Mutating a minibinder against a HicB family antitoxin

The target was a type II toxin-antitoxin system HicB family antitoxin from Chroococcaceae.

Target sequence: MINLYTVIIKRNNNSYIALCLEAGIQASGSTQEEAIYHLKATLRELEQNSDFRNGMDSAPDWPQQIYEFLVVGRKFPTSEVFELRLIYLE

Starting binder sequence: MSRRKRRVKKKLKKIGKKFMKYMKRTEEYAEGYGDKEKRKALKKHPKLMKQFMKALLPFIIYYEKNSDELERIFDKFMEQSKRELQELAKKQ

Structure prediction before any mutation:
């Protein structure tokens, strides 16, 4: 099954942190693309687990996750600090 | 309704219209697939994105100053997502 993942990326000092909303996992990198690369690697490993694949049908608490990810330490991030991506694994 | 709330409501309506257009295009891409798994994934995406947009409404209401930047973030996301879905569609 091909899974589509929604990713929020924020800048944290000199690094980037990518949060996968569907899976609730994070990865980091020195660039946005490196953070995405690491996130994809983790997702590939998780997709080998049937419990993970079945759990993807659960409704996540996205409003709370998004709020906690974005609002810590800042009033609200700008587009320089915060990006959205759609990804899938090949 | 205050002036600030009217401006935010107008921007929400503009963003909503762009989002609905994005949703219709995603559905068009999904109809071209012979692969049932890809079609299922593409049909699930619009539903999840609707929930995502609802989760961001409180931020838009709070951040009149940032509403143009939020619109830009969503425009970039929808454009990037369209390219990814088009690439996925080519892998039939």
């Amino acid at each position: 099954m091909i899974n589509l993942y929604t990713v929020i990326i924020k800048r944290n000092n000199n690094s980037y942190i990518a949060l996968c909303l569907e899976a609730g996992i994070q990865a980091s990198g020195s660039t946005q693309e490196e953070a995405i690369y690491h996130l994809k690697a983790t997702l590939r490993e998780l997709e080998q687990n049937s419990d993970f694949r079945n759990g993807m049908d659960s409704a996540p608490d996205w409003p709370q996750q998004i709020y906690e990810f974005l609002v810590v330490g800042r009033k609200f991030p700008t587009s320089e600090v915060f990006e959205l991506r759609l990804i899938y694994l090949e | 309704m205050s002036r600030r709330k009217r401006r935010v409501k107008k921007k929400l309506k503009k963003i909503g219209k762009k989002f609905m257009k994005y949703m219709k295009r995603t559905e068009e891409y999904a109809e071209g697939y012979g692969d049932k798994e890809k079609r299922k994934a593409l049909k699930k995406h619009p539903k999840l994105m609707k929930q995502f947009m609802k989760a961001l409404l409180p931020f838009i209401i709070y951040y009149e100053k940032n509403s143009d930047e939020l619109e830009r973030i969503f425009d970039k996301f929808m454009e990037q997502s369209k390219r990814e879905l088009q690439e996925l569609a080519k892998k039939q």

However plausible they seem, the structures and binding effects described here were predicted, not measured.

1. The starting binder, as the first reference, received K38→R + R72→K + L85→F, and computed binding went down sharply. In the reference, L85 on helix 3 lay against target L4 and L86, K38 on helix 2 grazed target I2, and R72 had no stable partner. The variant could not be placed reliably on the target. Since the other swaps conserved charge, crowding by the larger ring at 85 was a plausible cause, though it was not isolated.

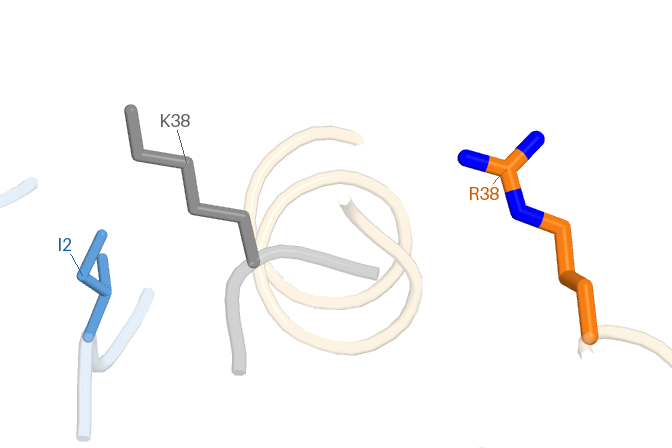
K38→R near target I2, with the variant overlaid on the reference pose, the old side chain gray, the new one orange and the target residue blue. Here and below, any dashes link polar atoms that lie close in one sampled model; the text counts only contacts that most of the models share.

2. For K76→R, the predicted effect was positive, and the variant became the reference. Both lysine and arginine at this helix 3 position formed a salt bridge with target E83, while the bridge from binder K44 to target D57 disappeared. Arginine's broad guanidinium group may have paired better with the carboxylate.

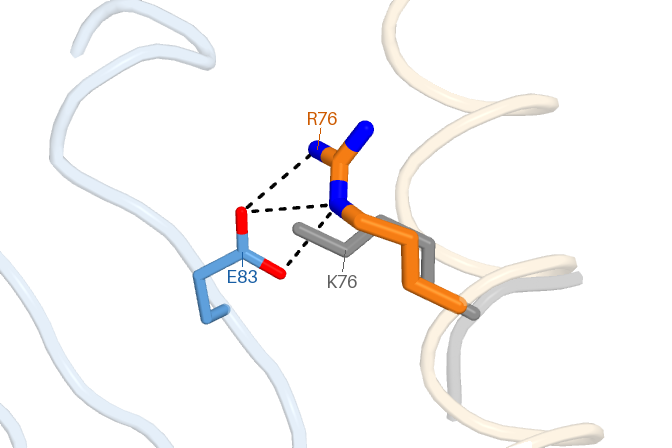
K76→R beside target E83.

3. Computed binding fell steeply with F77→I + Q80→D + L85→A. Along helix 3, F77 had covered target L84, R85 and L86, Q80 had hydrogen-bonded to the backbone of target L86, and binder L85 had rested against that same leucine. No dependable bound arrangement emerged. Shrinking all three side chains probably weakened the helix's hold on this target strand, but their shares could not be separated.

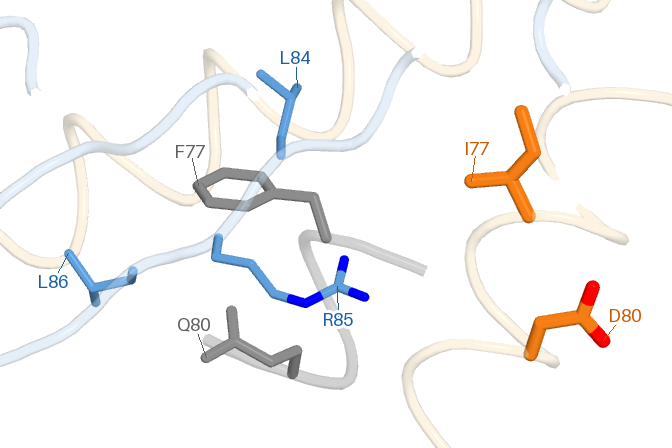
F77→I + Q80→D overlaid on the reference pose, with target L84, R85 and L86.

4. E69→R + L85→F had a strongly negative predicted effect. Binder E69 had touched target S79, and binder L85 target L86, but the variant's position on the target was uncertain. L85→F was shared with variant 1, which added to the suspicion that a ring fitted poorly there, although the charge reversal at 69 could also have mattered.

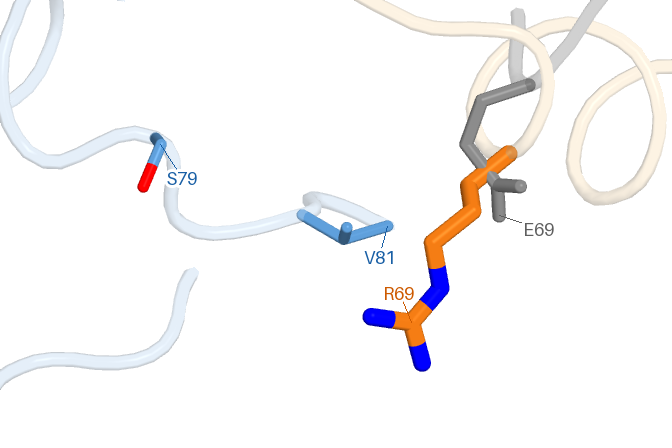
E69→R with target S79 and V81.

5. With L42→R + E69→M + K91→R, computed binding went down. Binder position 42 lost its faint contact with target L4, and M69 only brushed target E80 and V81, whereas glutamate had leaned on target S79. R91 preserved the salt bridge to target E90. Elsewhere, binder Q51 reached target P63, and binder Y63 left target F76. Looser contacts may have caused the decline, but no single mutation could be blamed.

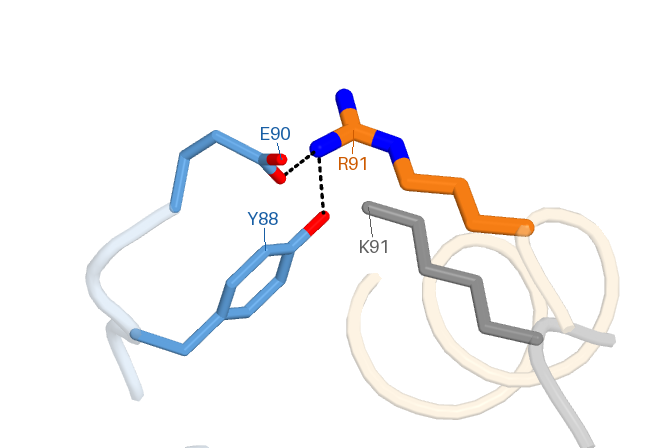
K91→R with target Y88 and E90.

6. The pair L42→R + F77→I sent computed binding far down. Binder L42 had only skimmed target L4, whereas F77 had spread over target L84, R85 and L86. The variant gave no trustworthy complex. Because F77→I also appeared in variant 3, and L42→R had accompanied a milder loss in variant 5, removal of the aromatic ring was the likelier cause.

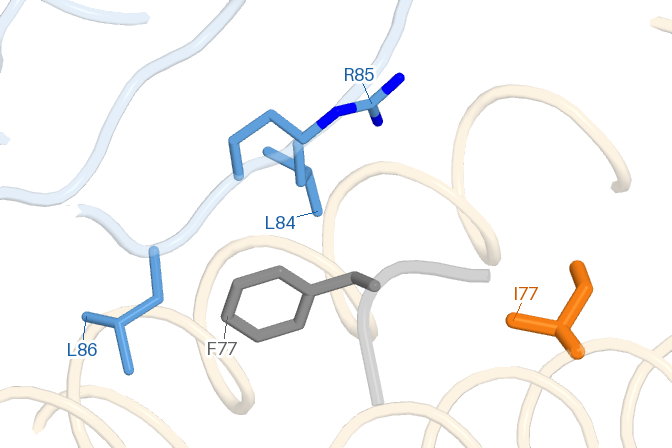
F77→I superimposed on the reference pose, beside target L84, R85 and L86.

7. The predicted effect of E69→D + Q80→V was negative. The shorter aspartate scarcely reached target S79. Valine stayed against target R85 but, lacking glutamine's amide, could not hydrogen-bond to the backbone of target L86. Either loss could have accounted for the result.

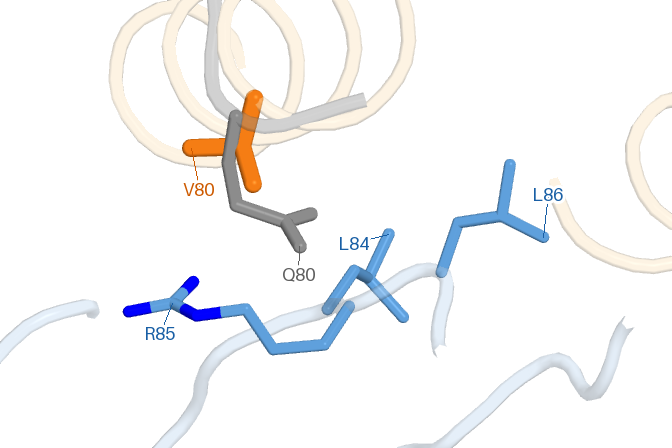
Q80→V with target L84, R85 and L86.

8. M49→N brought a large drop in computed binding. This helix 2 methionine had made only glancing contact with target T6, yet the variant had no reliable placement. The contacts did not explain so large an effect. Perhaps a short polar side chain disturbed hydrophobic packing that supported the binding face.

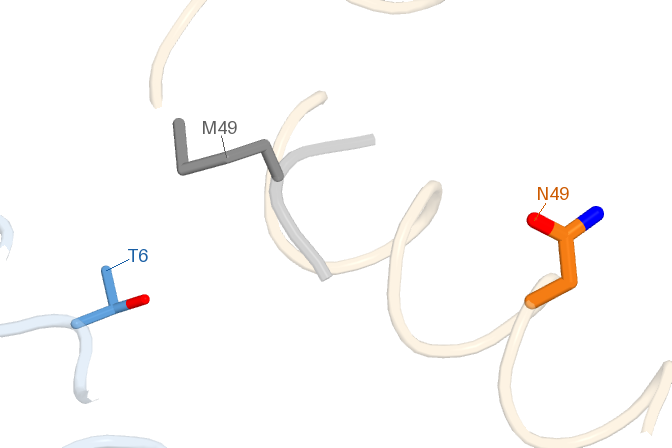
M49→N overlaid on the reference pose, near target T6.

9. Computed binding went up with Y62→L + Y63→L, and both mutations joined K76→R in the reference. In this binder loop, Y63 had rested on target F76, while Y62 had no lasting contact. Afterwards L62 took over target F76, and L63 lightly touched target F82. Binder K44 also regained its bridge to target D57, and binder E69 met target V81. The smaller leucines may have let the loop settle better against these aromatic residues, though neither was tested alone.

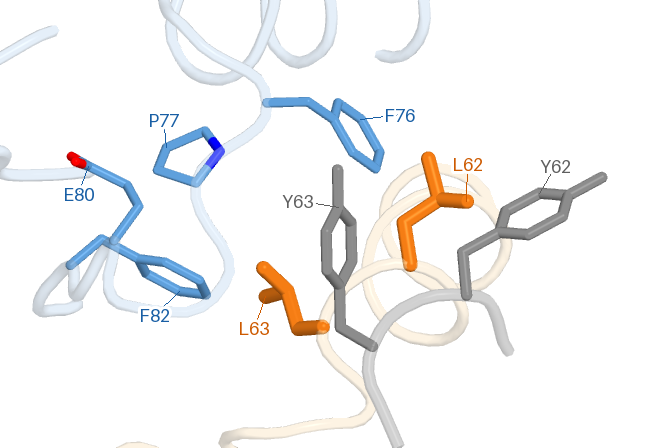
Y62→L + Y63→L among target F76, P77, E80 and F82.

10. For E69→M, the predicted effect was negative. Methionine lay against target V81, just as glutamate had. The differences appeared farther away: binder A55 lost target W62, and binder F59 lost target I66 and Y67 while gaining target L70. This suggested that the mutation had shifted how the binder sat on the target's helical surface.

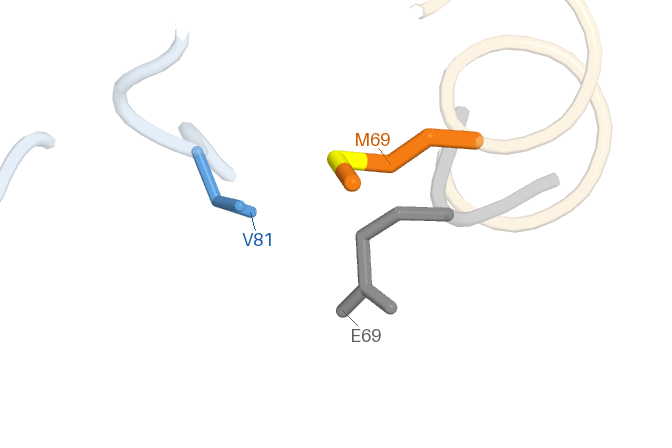
E69→M beside target V81.

11. Q80→E lowered computed binding. Glutamate formed a salt bridge with target R85 but gave up the hydrogen bond to the backbone of target L86. Glutamine's amide can donate a hydrogen bond, which a charged carboxylate cannot. Together with variant 7, this implied that the backbone bond was worth more than either nonpolar contact or charge pairing with the arginine.

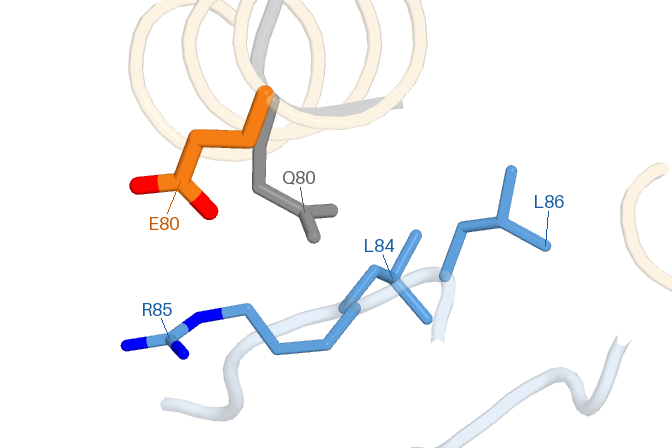
Q80→E with target L84, R85 and L86.

12. L48→F + E84→M + L88→I had a negative predicted effect. Binder F48 kept target W62 and added target E22, M84 extended from target Y88 to target L86 and I87, and binder I88 retained target I2 and Y88. Binder A41, however, lost target L4. The broader contacts gave no clear explanation for the decline, although a bulky nonpolar ring may have been a poor neighbor for the acidic target E22.

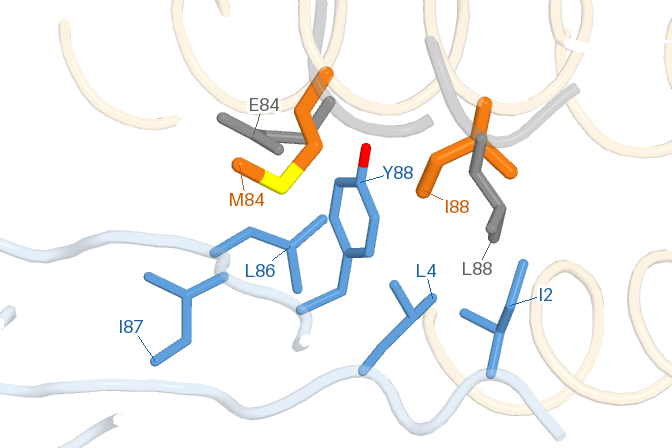
E84→M + L88→I with target I2, L4, L86, I87 and Y88.

13. With L48→N + N66→A + F77→Y, computed binding went up, and all three were carried into the reference. N48 stayed against target W62 and hydrogen-bonded to target E22. A66 exchanged a hydrogen bond to the backbone of target T78 for nonpolar contact with target F82, while Y77 kept a ring over target L84, R85 and L86. Binder Q51, F52 and L63 gained target W62, F82 and L70, respectively. Better matching of polar and nonpolar partners probably helped, but the credit belonged to the set.

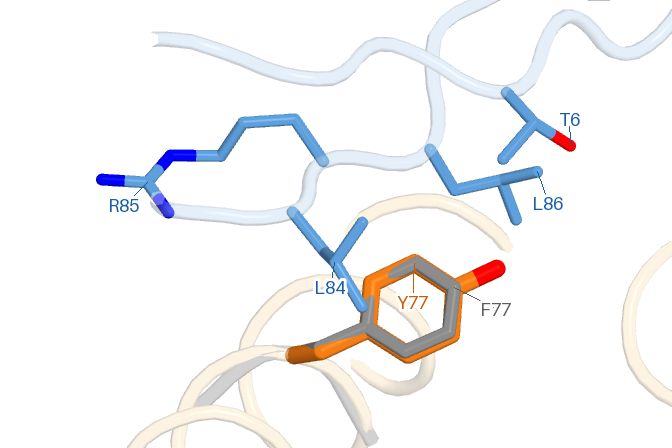
F77→Y with target T6, L84, R85 and L86.

14. The predicted effect of F52→L + I73→P + L88→I was strongly negative. Binder L52 kept target W62 and L84 and gained target T6, but lost target I8, L21, I66 and F82. P73 held target F82 but not target L84, and binder I88 kept the same partners as leucine. Proline lacks the backbone NH needed for helical hydrogen bonding, so distortion of helix 3 was one possible cause among the simultaneous changes.

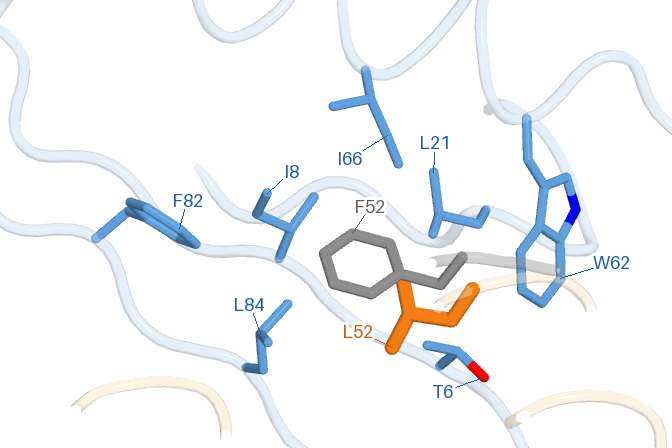
F52→L surrounded by target T6, I8, L21, W62, I66, F82 and L84.

15. Computed binding went down markedly after K65→N + I73→Y. Binder K65 had hydrogen-bonded to the backbone of target S79 and lain along target S79 and V81, whereas asparagine made no persistent contact. Y73 touched target P77 and F82 instead of target F82 and L84, and binder F52 and L56 both lost target F82. The tyrosine may have been too large for its site, with the lost lysine contacts possibly adding to the cost.

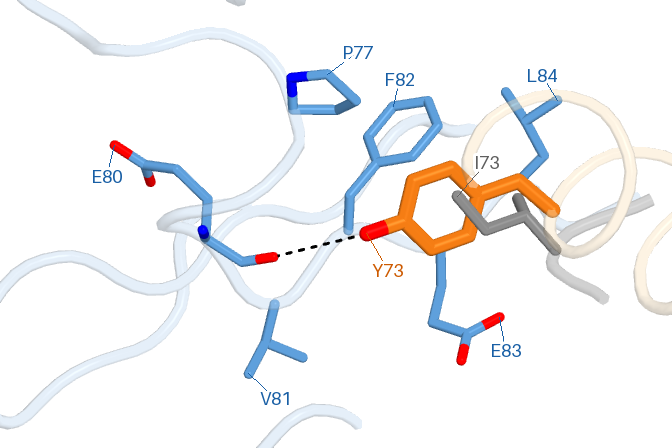
I73→Y with target P77, E80, V81, F82, E83 and L84.

16. Taken alone, I73→P had a large negative predicted effect. Proline contacted target V81 and F82 but again missed target L84. Binder L63, K65 and A66 also let go of target L70, V81 and F82, respectively. This mutation was therefore enough for a loss like that of variant 14. Every replacement at 73 had lost target L84, suggesting that isoleucine's shape suited the space between target F82 and L84.

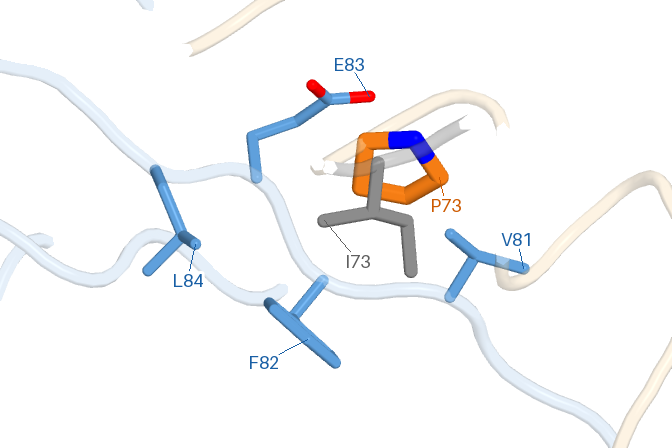
I73→P with target V81, F82, E83 and L84.

17. Taken alone, F52→L left computed binding about the same, and the reference was kept. Leucine made the same reduced set of contacts as in variant 14, and the bridge from binder K44 to target D57 was lost. However, binder L56, F59 and L63 picked up target I66, P63 and F82, respectively. These neighbors may have compensated for the missing ring, and the result pointed away from position 52 as the main cause in variant 14.

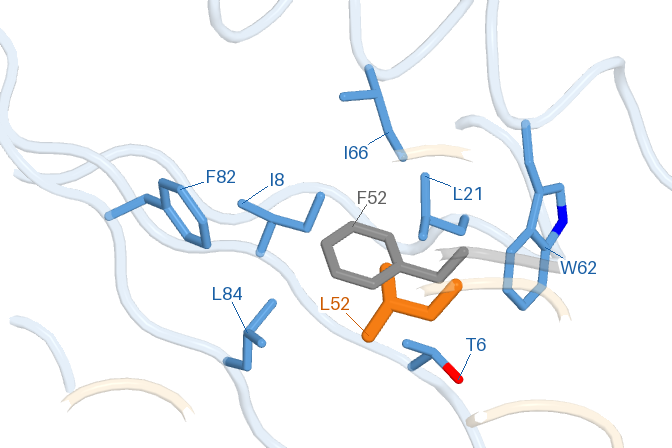
F52→L among target T6, I8, L21, W62, I66, F82 and L84.

18. E69→D moved computed binding down. Aspartate kept the charge but, being one methylene shorter, only grazed target V81. Binder F52 lost target F82, while binder L63 gained target T78 and binder R72 formed a salt bridge with target E83. Since methionine had also lowered computed binding, position 69 seemed to need both glutamate's reach and its charge.

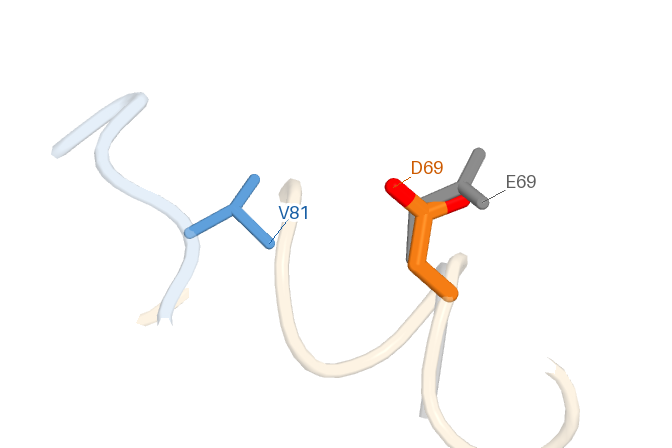
E69→D beside target V81.

The best design overall was variant 13, which carried L48→N + Y62→L + Y63→L + N66→A + K76→R + F77→Y. Its computed binding was far above that of the start, and its interface was predicted with confidence.

Final binder sequence: MSRRKRRVKKKLKKIGKKFMKYMKRTEEYAEGYGDKEKRKALKKHPKNMKQFMKALLPFIILLEKASDELERIFDRYMEQSKRELQELAKKQ

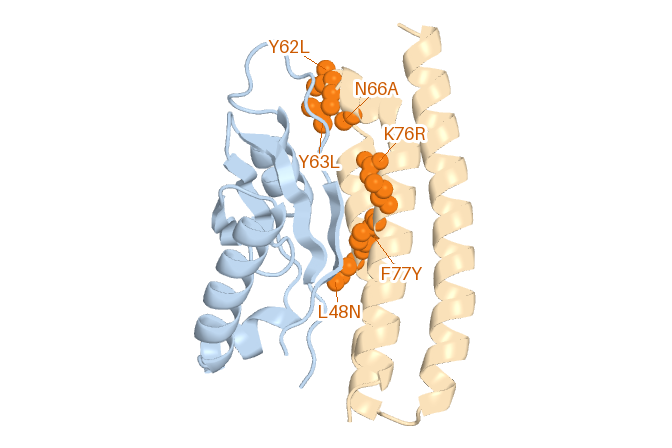
The whole final complex, with the target pale blue, the binder pale orange and the side chains that differ from the start as orange spheres.

The predictions favored a binder whose helix 3 closely followed the target from V81 to L86. That meant glutamate at 69 against target V81, isoleucine at 73 against target F82 and L84, and arginine at 76 paired with target E83. Glutamine at 80 supplied the hydrogen bond to the backbone of target L86. An aromatic ring at 77 and leucine at 85 also appeared to be preferred, although the evidence came only from combined mutations.

On helix 2, the predictions favored keeping methionine at 49, while either phenylalanine or leucine served at 52 against target W62 and L84. Leucines at 62 and 63 were favored as a pair, near the target's hydrophobic L70, V71 and F76. Asparagine at 48, beside target E22, and alanine at 66, beside target F82, were favored together with tyrosine at 77.

The changes to avoid, by the same predictions, were proline at 73, asparagine at 49, shortening or neutralizing the glutamate at 69, and giving up the amide at 80, even for a salt bridge. Tyrosine at 73, isoleucine at 77 and phenylalanine at 85 were also suspect, each having appeared only in combinations that sharply lowered computed binding.